Target: DUF4440 domain-containing protein, from Lysobacter: MDTVALQAHLLELEQRLLQPATRASVAALDGLVADDFVEIASSGRAFGKDEVLTRLPREAGLFQYRIEDFSLRLLGAGLALATYRATIVDADAARPARHSLRSSLWRHEDAGWRMVFHQGTPIAADRD

Starting nanobody, the first template, numbered sequentially along the chain: EVQLQASGGGLVQAGGSLRLSCAASGRTSSIKETAWFRQAPGKEREFVTAIVLLTGRTSYTDSVKGRFTISRDNAKNTVYLEMNSLKPEDTAVYYCATSRAIWVNLPLPESYLDYWGQGTQVTVSS

Here is the predicted structure of the unmutated complex.
């Protein structure tokens, strides 16, 4: 798979993880998140796959997610680093939009690509 | 920076078909997602469909699913809307619009689009 095709594929997986149906399904999450997954949340908390599988299906609320400047670097055979800017808008719009820079590491495994690492860094709103 | 030309509208009988085109010029490499909106007389402009140019991922409002197909030709910087099984309620001015970002989960809000084309009229007679 060439770099452009891989970028399209991993962007699709990032979007899939944000879909309400995916987030409500333990089986879908299990297929997209590596067993050794770690996230460093913007709150400063670190957590792994077990928390993803128990917490995300229980989360309520709808949000809109903007992905901008998605960039991919292939770091080695079967290992890719994705970076992008994210904006999160809650459906009720009572909360201000939240902006962050994001990074994800993806690893190719037997059943497909799985996310190994994710980190969000909060930022101030960007003006275009 | 980006100019969009929507074309292909016209008058058609119910059950008929039309193909709309949205040709982009200028800084076309900045375009990440293209959408079609429509506005019927006396109504607010509404989302119809969108396509993410890199991935080809599409979304459709419920009333057009199965009847409309959005597609892209990245080499020509053009997005198409194939409209089949047209109904009188599809009568509207159709607008294409683009974003430098990709939007997920909710219908694409028109306030988030960066550039808009002039509309093309679609009229479906009974």
């Amino acid at each position: 798979m060439d770099t452009v095709a891989l970028q399209a594929h991993l962007l699709e997986l990032e979007q899939r993880l944000l879909q309400p149906a995916t987030r409500a399904s333990v089986a879908a999450l299990d297929g997209l998140v590596a067993d050794d997954f770690v996230e460093i949340a913007s709150s400063g908390r670190a957590f792994g796959k077990d928390e993803v599988l128990t917490r995300l299906p229980r989360e309520a609320g709808l949000f809109q997610y903007r992905i901008e400047d998605f960039s991919l670097r292939l770091l080695g055979a079967g290992l890719a680093l994705a970076t992008y800017r994210a904006t999160i808008v809650d459906a009720d719009a009572a909360r201000p939009a939240r902006h962050s820079l994001r990074s994800s590491l993806w690893r190719h495994e037997d059943a497909g690509w799985r996310m190994v690492f994710h980190q969000g860094t909060p930022i101030a709103a960007d003006r275009d | 920076e980006v100019q969009l030309q929507a074309s292909g509208g016209g008058l058609v009988q119910a059950g008929g078909s039309l193909r709309l085109s949205c040709a982009a010029s200028g800084r076309t490499s900045s375009i990440k997602e293209t959408a079609w909106f429509r506005q019927a007389p006396g109504k607010e402009r509404e989302f119809v469909t969108a396509i993410v140019l890199l991935t080809g991922r599409t979304s459709y409002t419920d009333s057009v699913k199965g009847r409309f197909t959005i597609s892209r030709d990245n080499a020509k910087n053009t997005v198409y809307l194939e409209m089949n099984s047209l109904k009188p309620e599809d009568t509207a001015v159709y607008y294409c619009a683009t974003s430098r970002a990709i939007w997920v989960n909710l219908p694409l809000p028109e306030s988030y689009l960066d550039y808009w084309g002039q509309g093309t009229q679609v009229t479906v007679s009974s």

The structures here are models and the effects on binding are estimates drawn from them; none of it has been tested in an experiment.

### Thr55Ser

What happens when Thr55, in the binder's CDR2 loop, becomes the smaller Ser?

Result: Thr55Ser is computed to be favorable, by a clear margin, and the candidate becomes the new template. Thr55 packs against Ala8 and Leu11 of the target. Ser55 keeps Leu11, trades Ala8 for Glu12, and forms a hydrogen bond to Gln15. The neighboring binder residue Leu54 also picks up Leu11. Both side chains carry a hydroxyl, so the likely benefit is that the smaller one fits this spot more easily.

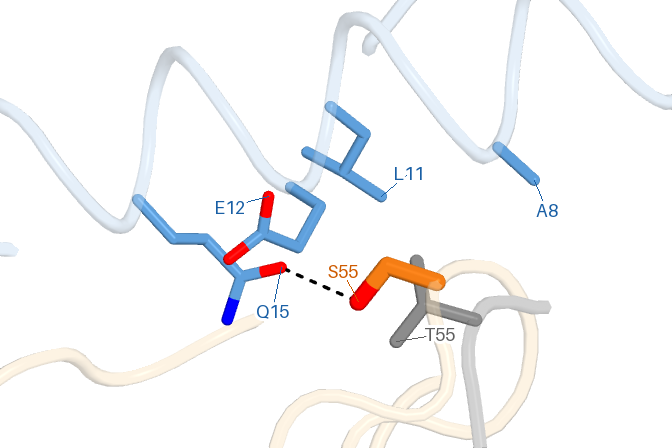
Close-up of Thr55Ser, with the old side chain in gray, the new one in orange and target residues Ala8, Leu11, Glu12 and Gln15 in blue. In every panel, a dashed line is a polar contact in that particular model; the text goes by what most predictions agree on, which may be fewer bonds.

### Ser55Arg

Glu12 of the target is acidic and lies beside binder position 55. Does a long, positively charged Arg do well there?

Result: No; Ser55Arg is computed to be strongly unfavorable, and the template keeps Ser55. Ser55 touches Leu11 and Glu12 and hydrogen-bonds to Gln15. The model finds no reliable placement for Arg55, so no replacement contacts can be claimed. A plausible reason is that a long, charged chain suits a space filled by a small one poorly, even with an acid nearby. The binder's Arg57 already pairs with Glu12 in the starting model.

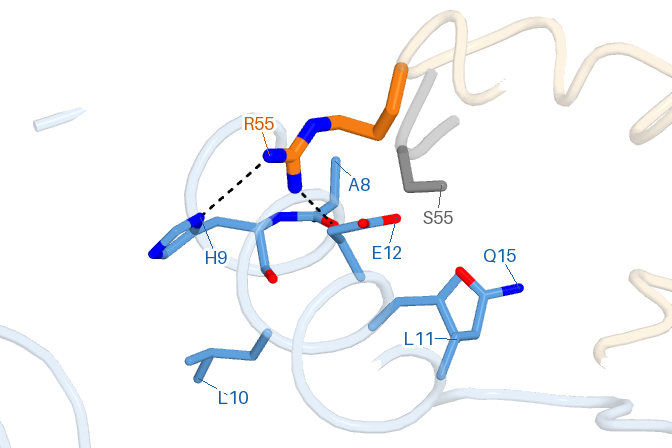
Close-up of Ser55Arg, with target residues Ala8, His9, Leu10, Leu11, Glu12 and Gln15.

### Ala101Phe

Ala101 sits in the long CDR3 loop. What does a large aromatic ring add in its place?

Result: Very little: Ala101Phe is computed to be neutral, so the template stays as it is. Ala101 packs against target residues Arg66 and Glu68, and Phe101 packs against the same two. Elsewhere the changes are mixed. The backbone of Val104 gains a hydrogen bond to Gln19 and Asn105 gains one to the backbone of Tyr65, while Leu54 loses Ala8. The ring probably brings little because it reaches no new target residue.

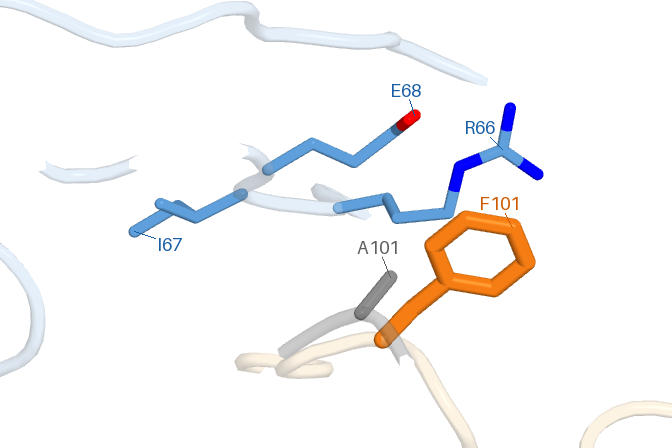
Close-up of Ala101Phe, with target residues Arg66, Ile67 and Glu68.

### Val104Phe

Val104 lies near the middle of CDR3. Can this position take a bulky aromatic side chain?

Result: Val104Phe is computed to be strongly unfavorable, and Val104 stays in the template. Val104 packs against Leu18 and Tyr65 of the target, and its backbone pairs with the backbone of Tyr65. Phe104 has no dependable position in the model, so its contacts remain unknown. Phe is as greasy as this site could ask for, which makes its extra size the likelier problem.

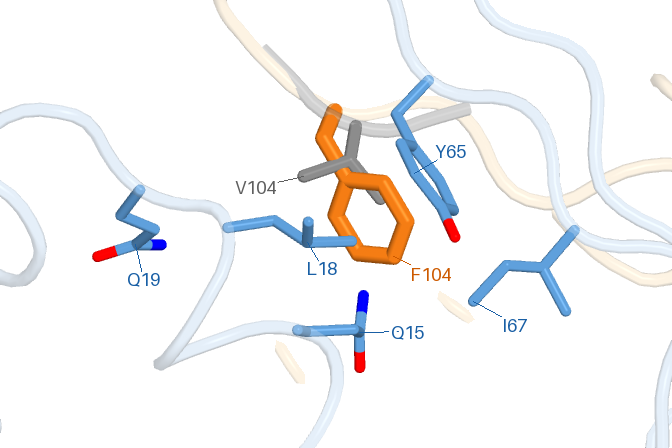
Close-up of Val104Phe, with target residues Leu18, Gln19, Gln15, Tyr65 and Ile67.

### Leu54Asn

Leu54 is a greasy residue in CDR2. What if it is exchanged for the polar Asn?

Result: The swap Leu54Asn is computed to be unfavorable, and it is not carried forward. Leu54 packs against Gln7, Ala8 and Leu11 of the target, whereas Asn54 makes only marginal contact with Ala8 and Leu11. Next door, Ser55 loses Leu11, Glu12 and its hydrogen bond to Gln15. New contacts by Trp103 with Val89 and by Asn105 with Phe63, plus a backbone hydrogen bond from Val104 to Gln19, do not make up for this. A polar amide is likely a weak partner for Ala8 and Leu11.

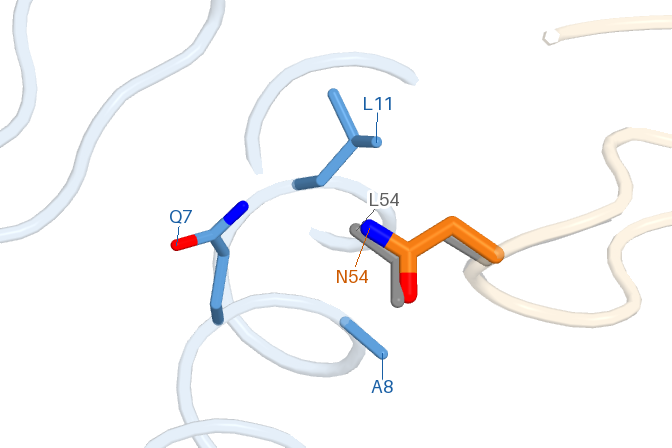
Close-up of Leu54Asn, with target residues Gln7, Ala8 and Leu11.

### Asn105Glu

Asn105, in CDR3, is polar but neutral. How does the candidate fare when a negative charge is placed there?

Result: Badly, in the model: Asn105Glu is computed to be strongly unfavorable, and Asn105 remains. The Asn side chain hydrogen-bonds to the backbone of Leu18 and Phe63 and to Gln19. Glu105 cannot be placed with confidence, so none of these bonds can be assumed to survive. The cost of burying a charge against mostly neutral neighbors is a reasonable explanation.

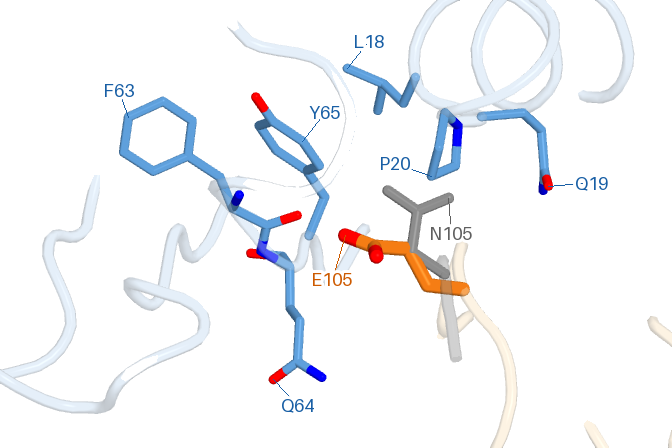
Close-up of Asn105Glu, with target residues Leu18, Gln19, Pro20, Phe63, Gln64 and Tyr65.

### Val52Leu

Val52 is another CDR2 residue. Does the slightly larger Leu serve as well?

Result: Val52Leu is computed to be strongly unfavorable, and the template is unchanged. Val52 has one target contact, packing against Gln15. Leu52 has no trustworthy placement in the model. Since both side chains are greasy, the difference in size or shape is the probable cause, but a single contact hardly explains so large a drop.

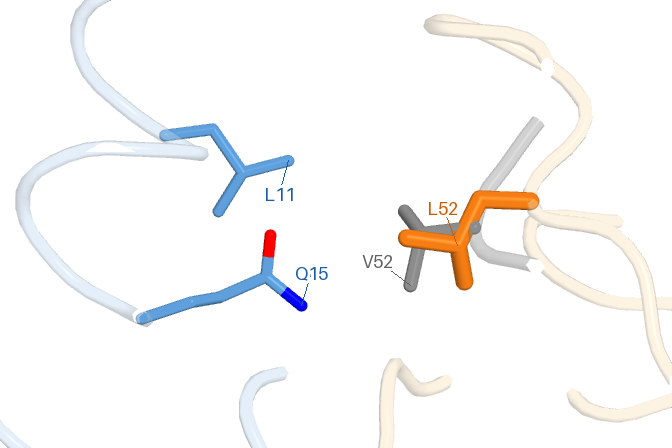
Close-up of Val52Leu, with target residues Leu11 and Gln15.

### Leu54Tyr

Could Tyr, which is larger and aromatic but carries a hydroxyl, take over from Leu54 in CDR2?

Result: Leu54Tyr is computed to be strongly unfavorable, so Leu54 is kept. It packs against Gln7, Ala8 and Leu11 of the target, and the model gives no clear position for Tyr54 among them. The bulk of the ring is a likely obstacle.

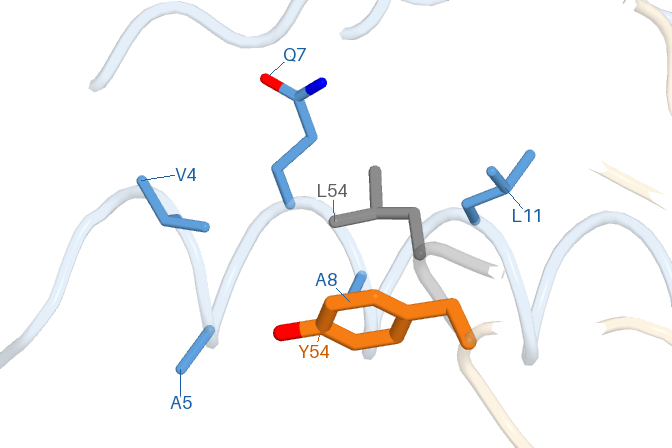
Close-up of Leu54Tyr, with target residues Val4, Ala5, Gln7, Ala8 and Leu11.

### Asn105Leu

Position 105 again: what if Asn105 gives up its polar group and becomes the greasy Leu?

Result: Asn105Leu is computed to be strongly favorable, and the template now carries Leu105 alongside Ser55. Asn105's side-chain hydrogen bonds to the backbone of Leu18 and Phe63 and to Gln19 are gone. In exchange, Leu105 packs against Gln19, Leu62 and Gln64, and its backbone bonds to Gln64. The backbone of Val104 also gains hydrogen bonds to Gln19 and Gln64. Leu and Glu are similar in size, so the contrast with Asn105Glu suggests that this site prefers a greasy side chain to a charged one.

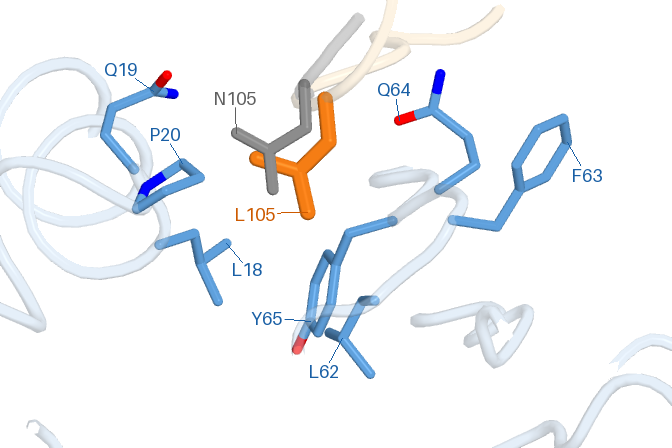
Close-up of Asn105Leu, with target residues Leu18, Gln19, Pro20, Leu62, Phe63, Gln64 and Tyr65.

### Leu54Tyr on the current template

With Leu105 in place, does Tyr at position 54 of CDR2 behave differently?

Result: It does not. Leu54Tyr is once more computed to be strongly unfavorable, and the template keeps Leu54. The contacts at stake are the same, with Gln7, Ala8 and Leu11, and Tyr54 again lacks a reliable position. Excess size remains the simplest explanation, and the change at 105 does not relieve it.

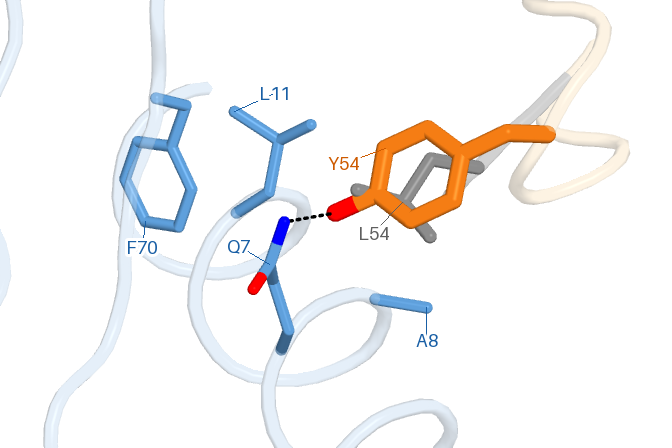
Close-up of Leu54Tyr on the template with Leu105, with target residues Gln7, Ala8, Leu11 and Phe70.

### Ser55Lys

Lys is positively charged like Arg but has a different end group. How does it do at position 55 in CDR2?

Result: Ser55Lys is computed to be strongly unfavorable, and Ser55 stays. Ser55 offers contacts with Leu11 and Glu12 and a hydrogen bond to Gln15, while Lys55 has no settled placement. Two long, positive side chains have now failed here in the predictions, which fits a site that favors something small and uncharged.

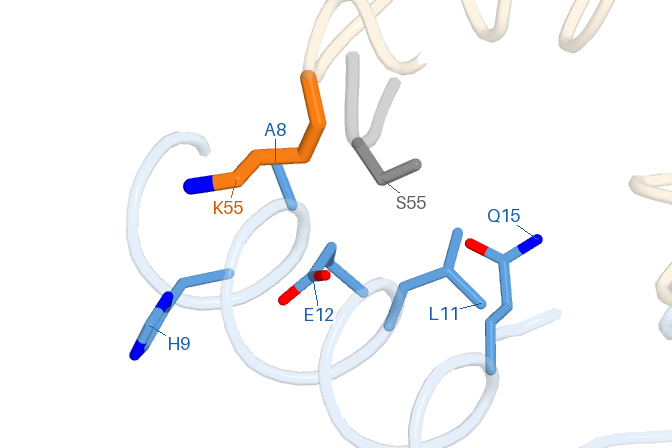
Close-up of Ser55Lys, with target residues Ala8, His9, Leu11, Glu12 and Gln15.

### Val104Leu

Leu is a gentler enlargement than Phe. Is it tolerated at position 104 in CDR3?

Result: Val104Leu is computed to be strongly unfavorable, and Val104 is retained. Leu104 keeps the packing on Gln15, Leu18, Tyr65 and Ile67, as well as the backbone pairing with Tyr65. What disappears is the pair of backbone hydrogen bonds to Gln19 and Gln64. Nearby, Leu105 exchanges Gln19 and Leu62 for Pro20 and Phe63. The larger side chain may shift this stretch of loop slightly, in keeping with the result for Phe.

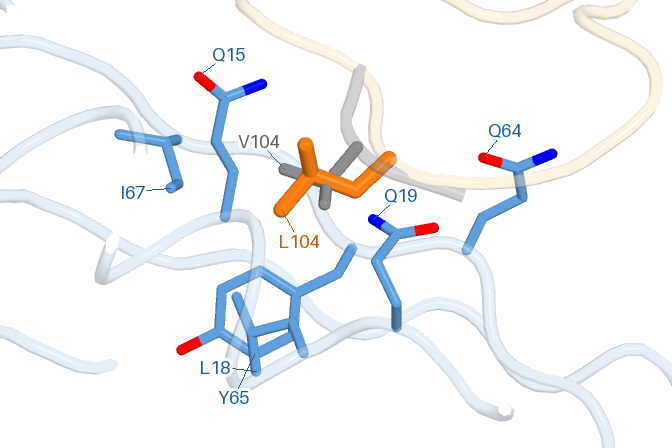
Close-up of Val104Leu, with target residues Gln15, Leu18, Gln19, Gln64, Tyr65 and Ile67.

### Leu54Ile

Ile has the same atoms as Leu, branched differently. Does that matter at position 54 in CDR2?

Result: Apparently a great deal, as Leu54Ile is computed to be strongly unfavorable and is not adopted. Leu54 packs against Gln7, Ala8 and Leu11; Ile54 holds on to Gln7 alone. Leu105 also loses Leu62. With size and greasiness matched, the shape of the side chain is the likely difference.

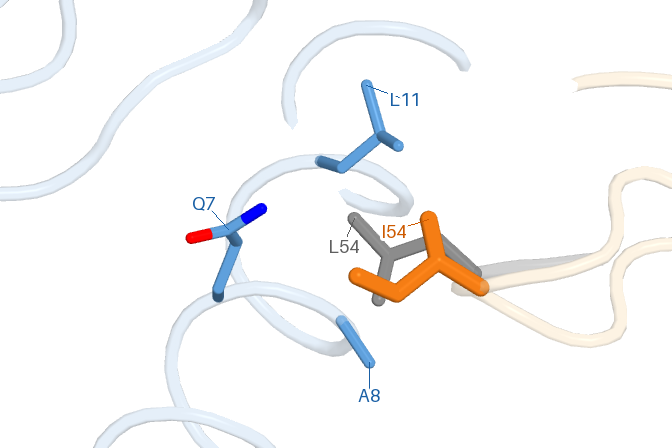
Close-up of Leu54Ile, with target residues Gln7, Ala8 and Leu11.

### Ile102Leu

Here is the reverse exchange, in CDR3: can Leu stand in for Ile102?

Result: Ile102Leu is computed to be strongly unfavorable, and the template keeps Ile102. Both side chains pack against Leu11, and both versions keep the backbone pairing with Ile67, but Leu102 loses its packing on Ile67. In CDR2, Ser55 loses Leu11, Glu12 and the hydrogen bond to Gln15. Shape again seems to matter, since the two side chains are equally greasy.

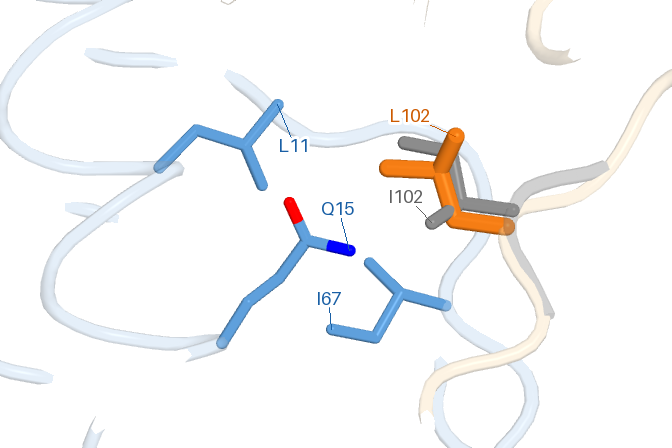
Close-up of Ile102Leu, with target residues Leu11, Gln15 and Ile67.

### Tyr112Phe

Tyr112 is near the end of CDR3. What follows from removing only its hydroxyl?

Result: Tyr112Phe is computed to be strongly unfavorable, and Tyr112 remains. The contacts do not account for this. Tyr112 makes only marginal contact with Phe63 and Gln64, and Phe112 keeps a marginal one with Gln64. Leu105 swaps Leu62 for Phe63. The hydroxyl may have a role that the listed contacts miss.

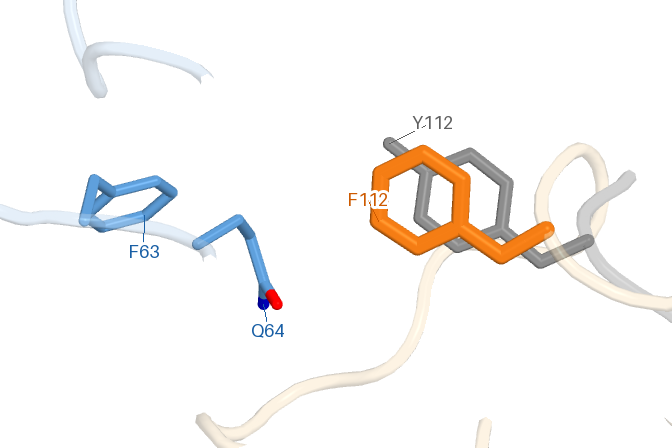
Close-up of Tyr112Phe, with target residues Phe63 and Gln64.

### Pro109Ala

Pro109, also in CDR3, has a rigid ring. What does the smaller Ala do in its place?

Result: Pro109Ala is computed to be favorable, by a clear margin, and the template now holds Ser55, Leu105 and Ala109. Neither Pro109 nor Ala109 has a steady contact with the target, so contacts offer no explanation. An indirect effect through the loop is possible, as Ala restrains the backbone less than Pro.

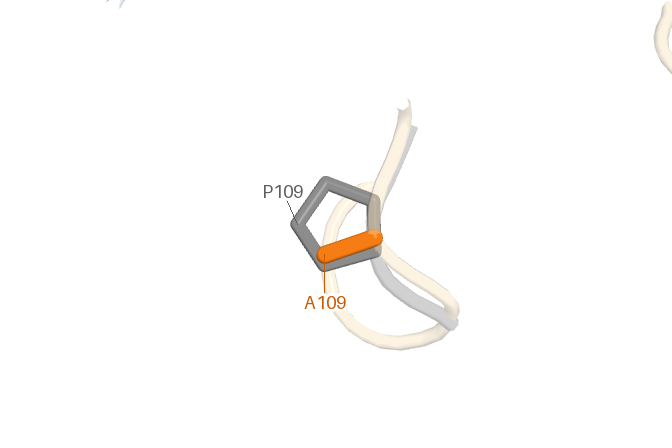
Close-up of Pro109Ala, where no target residue is close enough to be drawn.

### Tyr112Asp

What if Tyr112 in CDR3 is replaced by the small, negatively charged Asp?

Result: Tyr112Asp is computed to be unfavorable, and the template is left as it was. Tyr112 now packs against Gln64, and Asp112 barely reaches it. Losing the large side chain probably weakens that contact, though the Phe result shows that keeping a ring is not sufficient either.

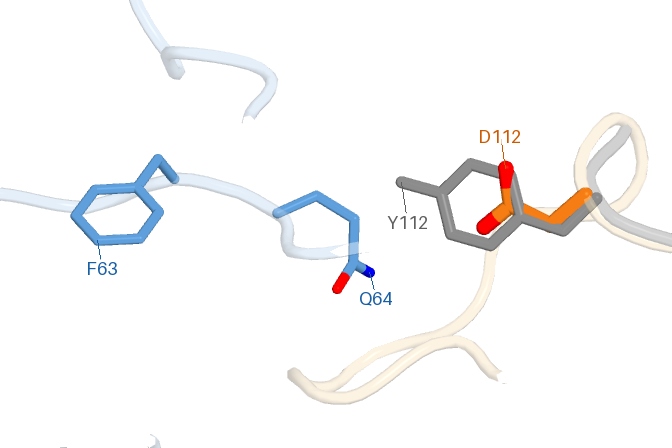
Close-up of Tyr112Asp, with target residues Phe63 and Gln64.

### What this target wants from a binder

The overall best candidate combines Thr55Ser, Asn105Leu and Pro109Ala, and is computed to be strongly favorable relative to the starting nanobody: EVQLQASGGGLVQAGGSLRLSCAASGRTSSIKETAWFRQAPGKEREFVTAIVLLSGRTSYTDSVKGRFTISRDNAKNTVYLEMNSLKPEDTAVYYCATSRAIWVLLPLAESYLDYWGQGTQVTVSS

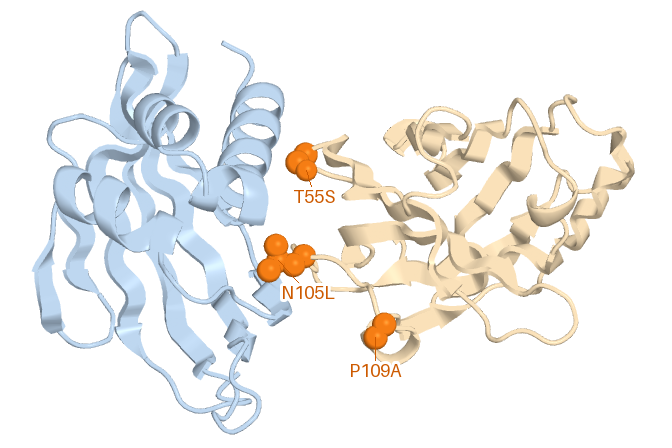
The whole final complex, with the target in pale blue, the binder in pale orange and the side chains that differ from the start as orange spheres.

The predictions favor a binder that joins two loops over one largely greasy surface. In CDR2, position 54 does best with Leu, against Gln7, Ala8 and Leu11; Asn, Tyr and Ile all score worse. Position 55 wants a small side chain with a hydroxyl, and Ser is preferred to Thr. Long positive chains are best avoided there. Arg57 forms a salt bridge with Glu12 in the model, though it also lies close to the target's Arg16, and no swap tests it. Val52 is preferred to Leu.

In CDR3, Ile102 and Val104 pack against the target and pair through their backbones with Ile67 and Tyr65. Exchanging Ile102 for Leu, or enlarging Val104, is predicted to be costly. Position 105 favors greasy Leu over polar Asn, and charged Glu is the one to avoid. Position 101 accepts Ala or Phe about equally. Trp103 packs against Gln64 and Arg66 but is untested. Tyr112 is worth keeping and Ala109 is preferred to Pro, although the contacts explain neither preference fully.

The broader lesson is that side chains of similar character are not interchangeable here: in these models, a small change in size or branching often costs as much as a change in charge.